Scientist: The target is a ribosomal protein eL8/eL30/eS12/Gadd45 domain-containing protein from Bacillota: MNAMLNFLGLANRARKVISGEETVIKRIQRNGVELLIIAEDTSEQTKKMFIDKCSYYNVKYKVLFSKACLGNAIGKSPRSACAITDKGFAKKLLSMIEENYGGGAHE

The starting nanobody, numbered sequentially along its chain, is: QVQLVESGGGLVQPGGSLRLSCAASGFTFSKSIMNWYRQVPGQGLEWVTSIFDDGDTLYADSVKGRFTVSRDNPKSTVSLQMNSLKPEDTGVYYCMALPLNPDGTEHWGQGTQVTVSS

Structure prediction before any mutation:
């Protein structure tokens, strides 16, 4: 399986990942999210809502993986997004994404 | 066959030190994230620390400054130096390996007991 998804599972077992649309939005608003991973197959309306919140609160995000992949990585049903709440885990996951995806700037 | 064998646990007084070791075999150790977890009585598994294939480390807030994780890739071992131990550090400490290859799955050791008590 993908090393980035395995790492997300590790972060989840360290209690540094939250999911669930309402929970994630509330945490973003509290400045408690370091990186948001939004599933590629999330509806366009929901993606826009997440992206708008991330932009407003200056939260980094990536659109990557399927809802099924995100859910499986954290031992749950399909998830539209997963939020990493720890700077160290977020930095490491971003590093892995840059290595596998190539560096496109997101601002 | 993947094997992880922890050692170094024991009984120690508050303020004391212990060094845990985890000997690994059956996978490419140098291309894995190595982790320590602990099972505290009355609580679920708690992540303690991770050491990455590139040597980077992360620590739970409760252990930062007191614990140091290290790895020896030629010997396929990961160690946890635990200083300034507190009663709340009591638990069973598990080594966990997360291989970075696409087909890798997590592997767990059997655990070693750490007891911090007067």
């Amino acid at each position: 399986m993908n090393a980035m998804l395995n790492f997300l599972g590790l972060a989840n077992r360290a209690r540094k990942v939250i999911s669930g649309e309402e929970t994630v939005i509330k945490r973003i608003q509290r400045n408690g999210v370091e990186l948001l991973i939004i599933a590629e197959d999330t509806s366009e309306q929901t993606k826009k809502m997440f992206i708008d919140k991330c932009s407003y609160y200056n939260v980094k995000y990536k659109v990557l993986f399927s809802k099924a992949c995100l859910g499986n990585a954290i031992g749950k049903s399909p998830r539209s997004a997963c939020a990493i709440t720890d700077k160290g885990f977020a930095k490491k996951l971003l590093s892995m994404i840059e290595e596998n995806y190539g560096g496109g700037a997101h601002e | 066959q993947v094997q992880l064998v922890e050692s170094g646990g024991g009984l120690v007084q508050p303020g004391g030190s212990l060094r845990l070791s985890c000997a690994a075999s059956g996978f490419t150790f140098s291309k894995s994230i190595m982790n320590w977890y602990r099972q505290v009585p009355g609580q679920g598994l708690e992540w303690v620390t991770s050491i990455f294939d590139d040597g980077d480390t992360l620590y739970a807030d409760s252990v930062k400054g007191r614990f140091t994780v290290s790895r020896d890739n030629p010997k396929s071992t990961v160690s946890l130096q635990m200083n300034s131990l507190k009663p709340e550090d009591t638990g069973v400490y598990y080594c966990m390996a997360l291989p970075l290859n696409p087909d890798g799955t997590e592997h767990w050791g059997q655990g070693t007991q750490v007891t911090v008590s007067s």

All structures here are predictions, and the binding outcomes are computed from them rather than measured.

What does the binder replacement D103Y do?

Colleague: It is predicted to diminish binding. Asp103 in CDR3 only grazes the target's Met1, yet with tyrosine the binder cannot be placed reliably. So faint a contact doesn't explain the loss. The starting design remains the current lead.

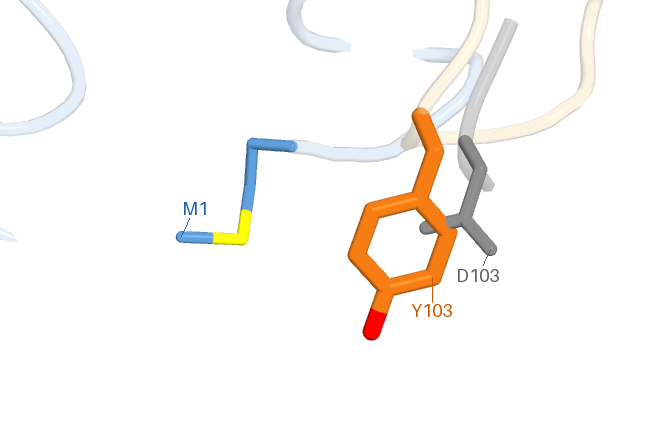
D103Y beside target Met1, with the old side chain gray, the new one orange and target residues blue. In every panel, a dashed line is a polar contact in that particular model; the text counts only contacts that most of the models share.

Scientist: What about L98F, also in CDR3?

Colleague: Predicted binding is about the same, so it isn't kept. Leucine rests against the target's Asn6, while the larger phenylalanine also reaches its Phe7 and Leu10. Binder Asp53 gains a salt bridge to target Lys92, but these additions bring no net benefit.

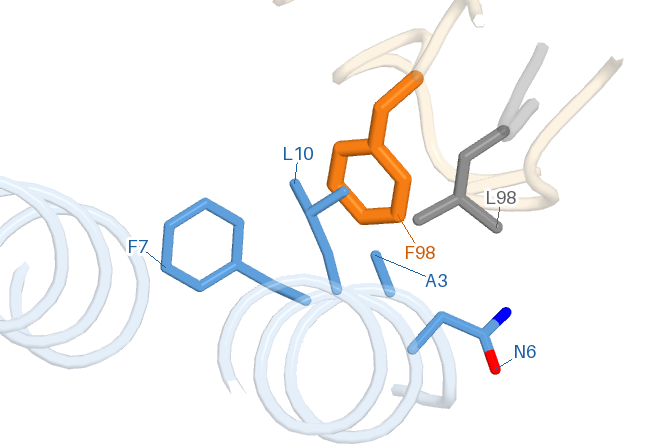
L98F with target Ala3, Asn6, Phe7 and Leu10.

Scientist: And E106R?

Colleague: That variant is predicted to bind far more weakly. Glu106 in CDR3 forms a salt bridge with the target's Arg13. Arginine would replace that attraction with repulsion, which may be why no dependable binding arrangement emerges.

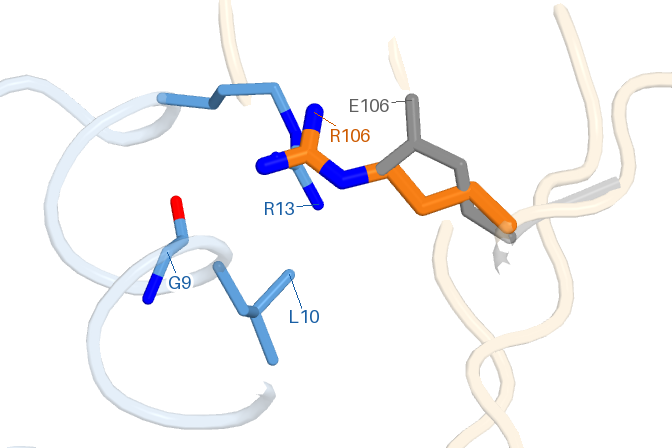
E106R overlaid on the earlier pose, with target Gly9, Leu10 and Arg13.

Scientist: How does I33L in CDR1 fare?

Colleague: Weaker binding is predicted. Ile33 lies against the target's hydrophobic Phe7 and Leu10, and with leucine the binder's placement becomes uncertain. The two side chains have the same size but branch differently, so shape probably matters here.

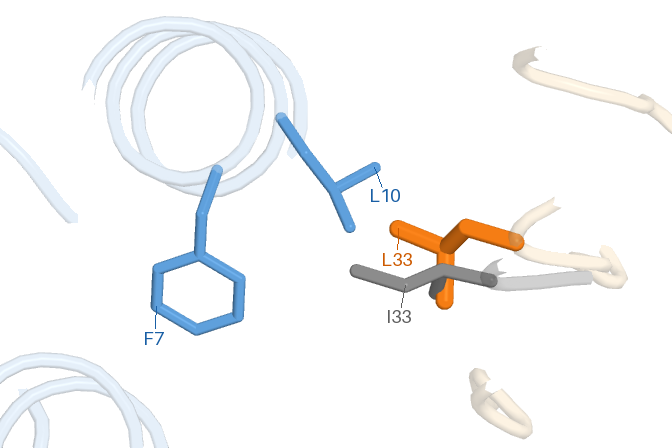
I33L with target Phe7 and Leu10.

Scientist: What happens with S30G, L98F and D103Y together?

Colleague: They are predicted to boost binding, and this variant becomes the current lead. Position 30 in CDR1 has no lasting target contact either way, Tyr103 only brushes target Met1, and Phe98 adds target Leu10 to the Asn6 contact. Binder Pro99 and Pro102 now engage that Asn6, and Trp47 reaches target Lys16, though Tyr37 loses target Leu10. Neither L98F nor D103Y helps alone and S30G isn't tested separately, so no single replacement earns the credit.

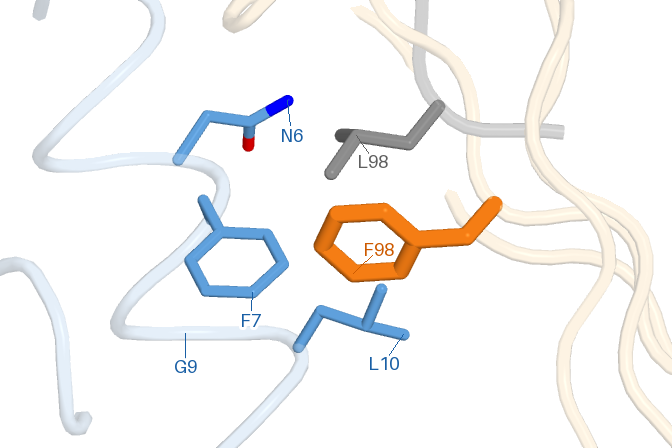
L98F with target Asn6, Phe7, Gly9 and Leu10.

Scientist: On that background, what does E106Y do?

Colleague: It is predicted to diminish binding. Tyrosine lies against the target's Leu10 and Arg13 and hydrogen-bonds to its backbone at Asn6, Gly9 and Leu10, but cannot keep glutamate's salt bridge to Arg13. The binder shifts, losing the proline contacts with Asn6 and Asp54's bridge to target Lys92. Together with E106R, this suggests the negative charge matters.

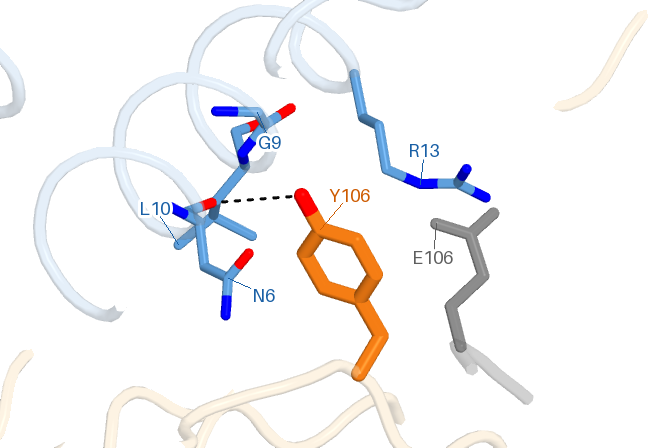
E106Y with target Asn6, Gly9, Leu10 and Arg13.

Scientist: And P102N in CDR3?

Colleague: The variant is predicted to bind more weakly. Pro102 sits against the target's Met1 and Asn6, whereas asparagine finds no steady partner. Binder Pro99's backbone hydrogen bond to Asn6 also goes, as does Asp56's bridge to target Lys92. Proline's rigidity may help shape the loop.

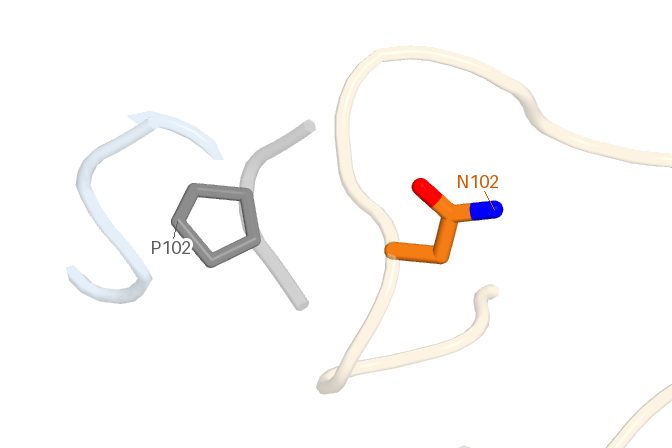
P102N, with the earlier binder overlaid on the new pose.

Scientist: What about F52Y in CDR2?

Colleague: It is predicted to diminish binding sharply. Phe52 nestles against the target's Phe7 and Lys92, but tyrosine yields no trustworthy model of the complex. Its added hydroxyl may be hard to accommodate in this largely nonpolar contact.

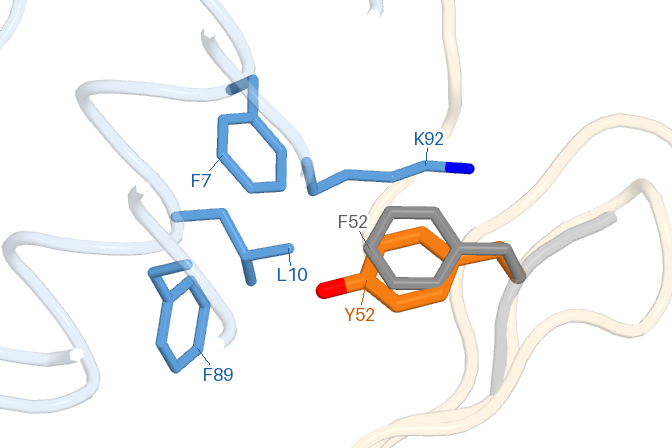
F52Y overlaid on the earlier pose, with target Phe7, Leu10, Phe89 and Lys92.

Scientist: How does N35R in CDR1 turn out?

Colleague: Much weaker binding is predicted. Asn35 just skims the target's Leu10, and with arginine the binder's position is unresolved. A long, charged side chain probably fits poorly beside that leucine.

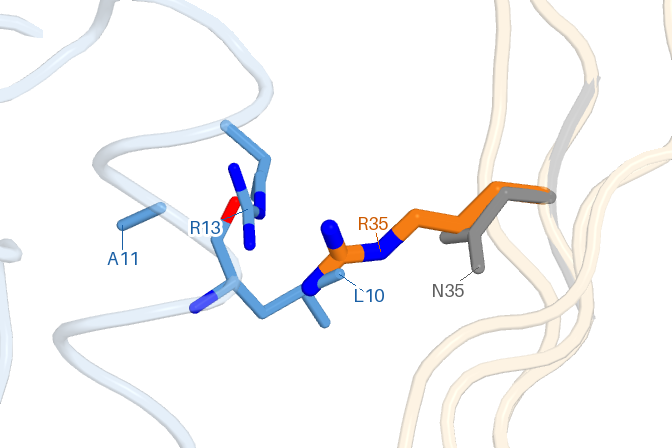
N35R overlaid on the earlier pose, with target Leu10, Ala11 and Arg13.

Scientist: Suppose S50Y, L58N and P102H come together?

Colleague: That combination is predicted to bind more weakly. In CDR2, Ser50 hardly reaches target Phe89, while Tyr50 leans on it and hydrogen-bonds to target Asp86. Asn58 bonds to Asp86 too, giving up leucine's contacts with target Gly88 and Phe89. His102 loses proline's contacts. The binder shifts, gaining packing through Ile33 and Phe52 but losing its salt bridges to target Lys92 and Trp47's contact with Phe89. The replacements' effects can't be separated.

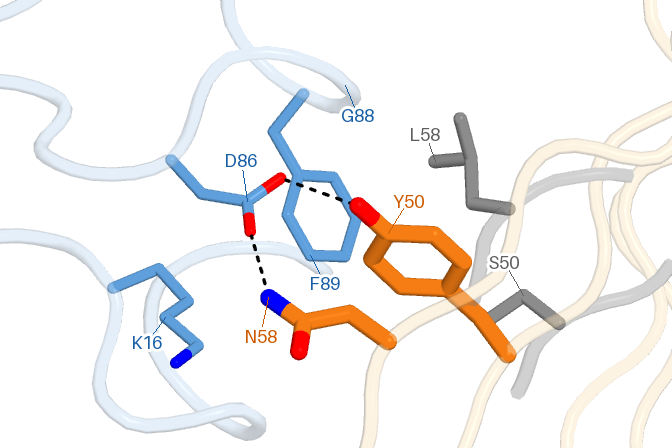
S50Y and L58N with target Lys16, Asp86, Gly88 and Phe89.

Scientist: What does D56T in CDR2 do?

Colleague: It is predicted to boost binding and joins the current lead. Asp56 pairs with the target's Lys92, while threonine has no steady contact. The binder repositions: Asp53 replaces Asp54 and Asp56 as the lysine's partner, Ile33 gains target Phe7, and Phe52 gains target Phe89. Better hydrophobic packing may outweigh the losses, which include the proline contacts with target Asn6.

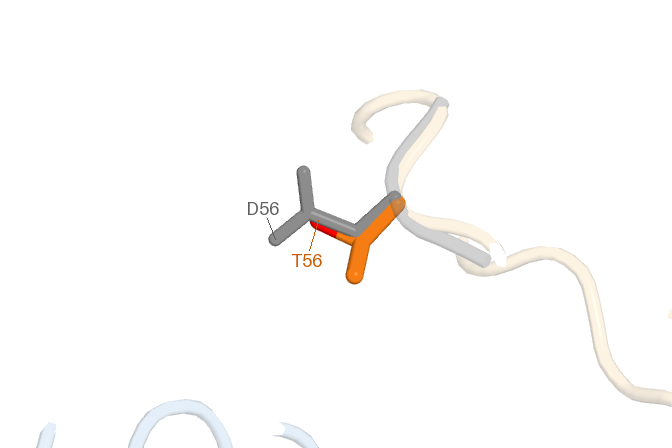
D56T, with the earlier binder overlaid on the new pose.

Scientist: And L100R in CDR3?

Colleague: This variant is predicted to bind far more weakly. Leu100 lightly touches the target's Ala3, Lys92 and Met96, whereas Arg100 makes a backbone hydrogen bond with target Asn6. The Lys92 bridge returns from binder Asp53 to Asp54, and the newly gained Phe7 and Phe89 contacts disappear, which plausibly contributes to the drop.

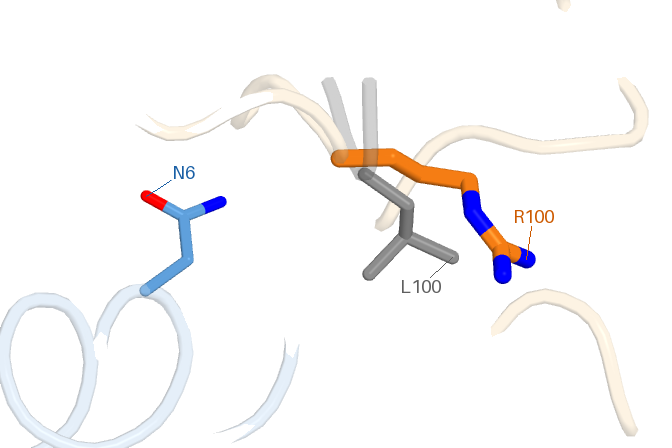
L100R near target Asn6, with the earlier binder overlaid on the new pose.

Scientist: What about I33T, L58K and G104F together?

Colleague: They are predicted to diminish binding greatly, leaving no reliable placement. In the current lead, Ile33 covers target Phe7 and Leu10, Leu58 covers target Gly88 and Phe89, and Gly104 in CDR3 grazes target Met1. Making the two hydrophobic positions polar is a likely cause, though the bulky Phe104 could contribute.

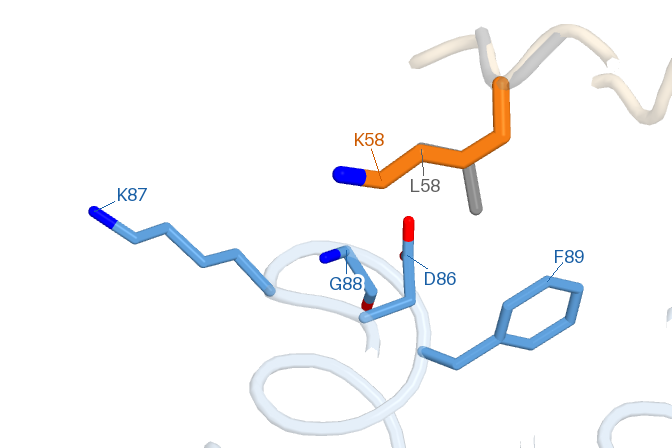
L58K overlaid on the earlier pose, with target Asp86, Lys87, Gly88 and Phe89.

Scientist: And L58D alone?

Colleague: Far weaker binding is predicted. Aspartate gains a salt bridge to the target's Lys16, but sits near the target's negative Asp86 and gives up leucine's fit against Gly88 and Phe89. Binder Pro102 also loses target Ala3. Repulsion and lost packing apparently outweigh the new bridge.

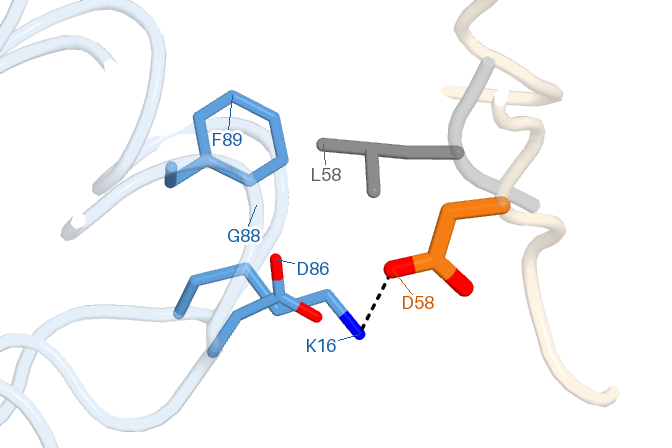
L58D with target Lys16, Asp86, Gly88 and Phe89.

Scientist: How does P99L in CDR3 fare?

Colleague: The variant is predicted to bind more tightly and becomes the current lead. Neither residue contacts the target steadily, so the effect seems indirect. Binder Pro102 trades packing against target Ala3 for a hydrogen bond between their backbones, and Tyr103 gains a backbone hydrogen bond with target Asn6, although Ile33 loses target Leu10. Removing this proline may let the loop settle differently.

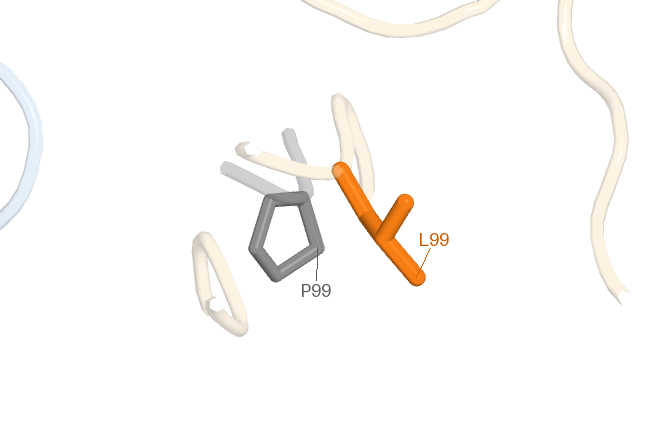
P99L in close-up.

Scientist: What happens with F52Y, L58V and L100D?

Colleague: Together they are predicted to diminish binding severely. Tyr52 hydrogen-bonds to the backbone of target Phe89 but no longer packs against it or target Phe7. The shorter Val58 keeps Phe89 and loses target Gly88, and Asp100 loses leucine's contact with target Lys92. F52Y is harmful alone earlier, but its share here is unknown.

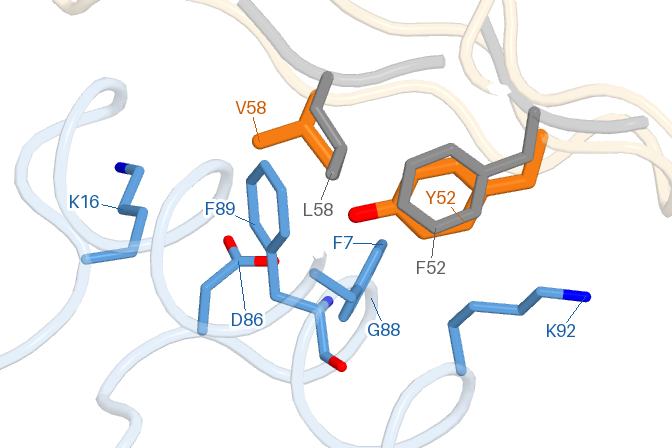
F52Y and L58V with target Phe7, Lys16, Asp86, Gly88, Phe89 and Lys92.

Scientist: Which design is best overall?

Colleague: The one carrying S30G, D56T, L98F, P99L and D103Y. Its interface is confidently modelled, and it is predicted to bind far more tightly than the start: QVQLVESGGGLVQPGGSLRLSCAASGFTFGKSIMNWYRQVPGQGLEWVTSIFDDGTTLYADSVKGRFTVSRDNPKSTVSLQMNSLKPEDTGVYYCMAFLLNPYGTEHWGQGTQVTVSS

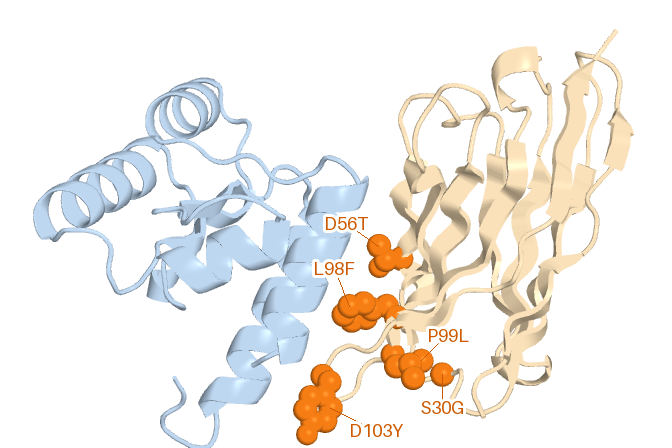
The final complex, with the target pale blue, the binder pale orange and side chains that differ from the start as orange spheres.

Scientist: So what does this target want from a binder?

Colleague: The predictions favor well-fitted hydrophobic side chains over the target's Phe7, Leu10, Ala14, Gly88 and Phe89, supplied by binder Ile33, Trp47, Phe52, Leu58 and Phe98. They also favor acidic partners for its positive charges: binder Glu106 for Arg13, and Asp53 for Lys92, against which binder Leu100 also rests. In CDR3 they prefer leucine at 99 and proline at 102, with backbone hydrogen bonds from positions 102 and 103 to target Ala3 and Asn6.

They argue against removing the negative charge at 106, putting arginine at 35 or 100, or placing aspartate at 58 near the target's Asp86. Even conservative replacements on the hydrophobic face, I33L and F52Y, are predicted to weaken binding.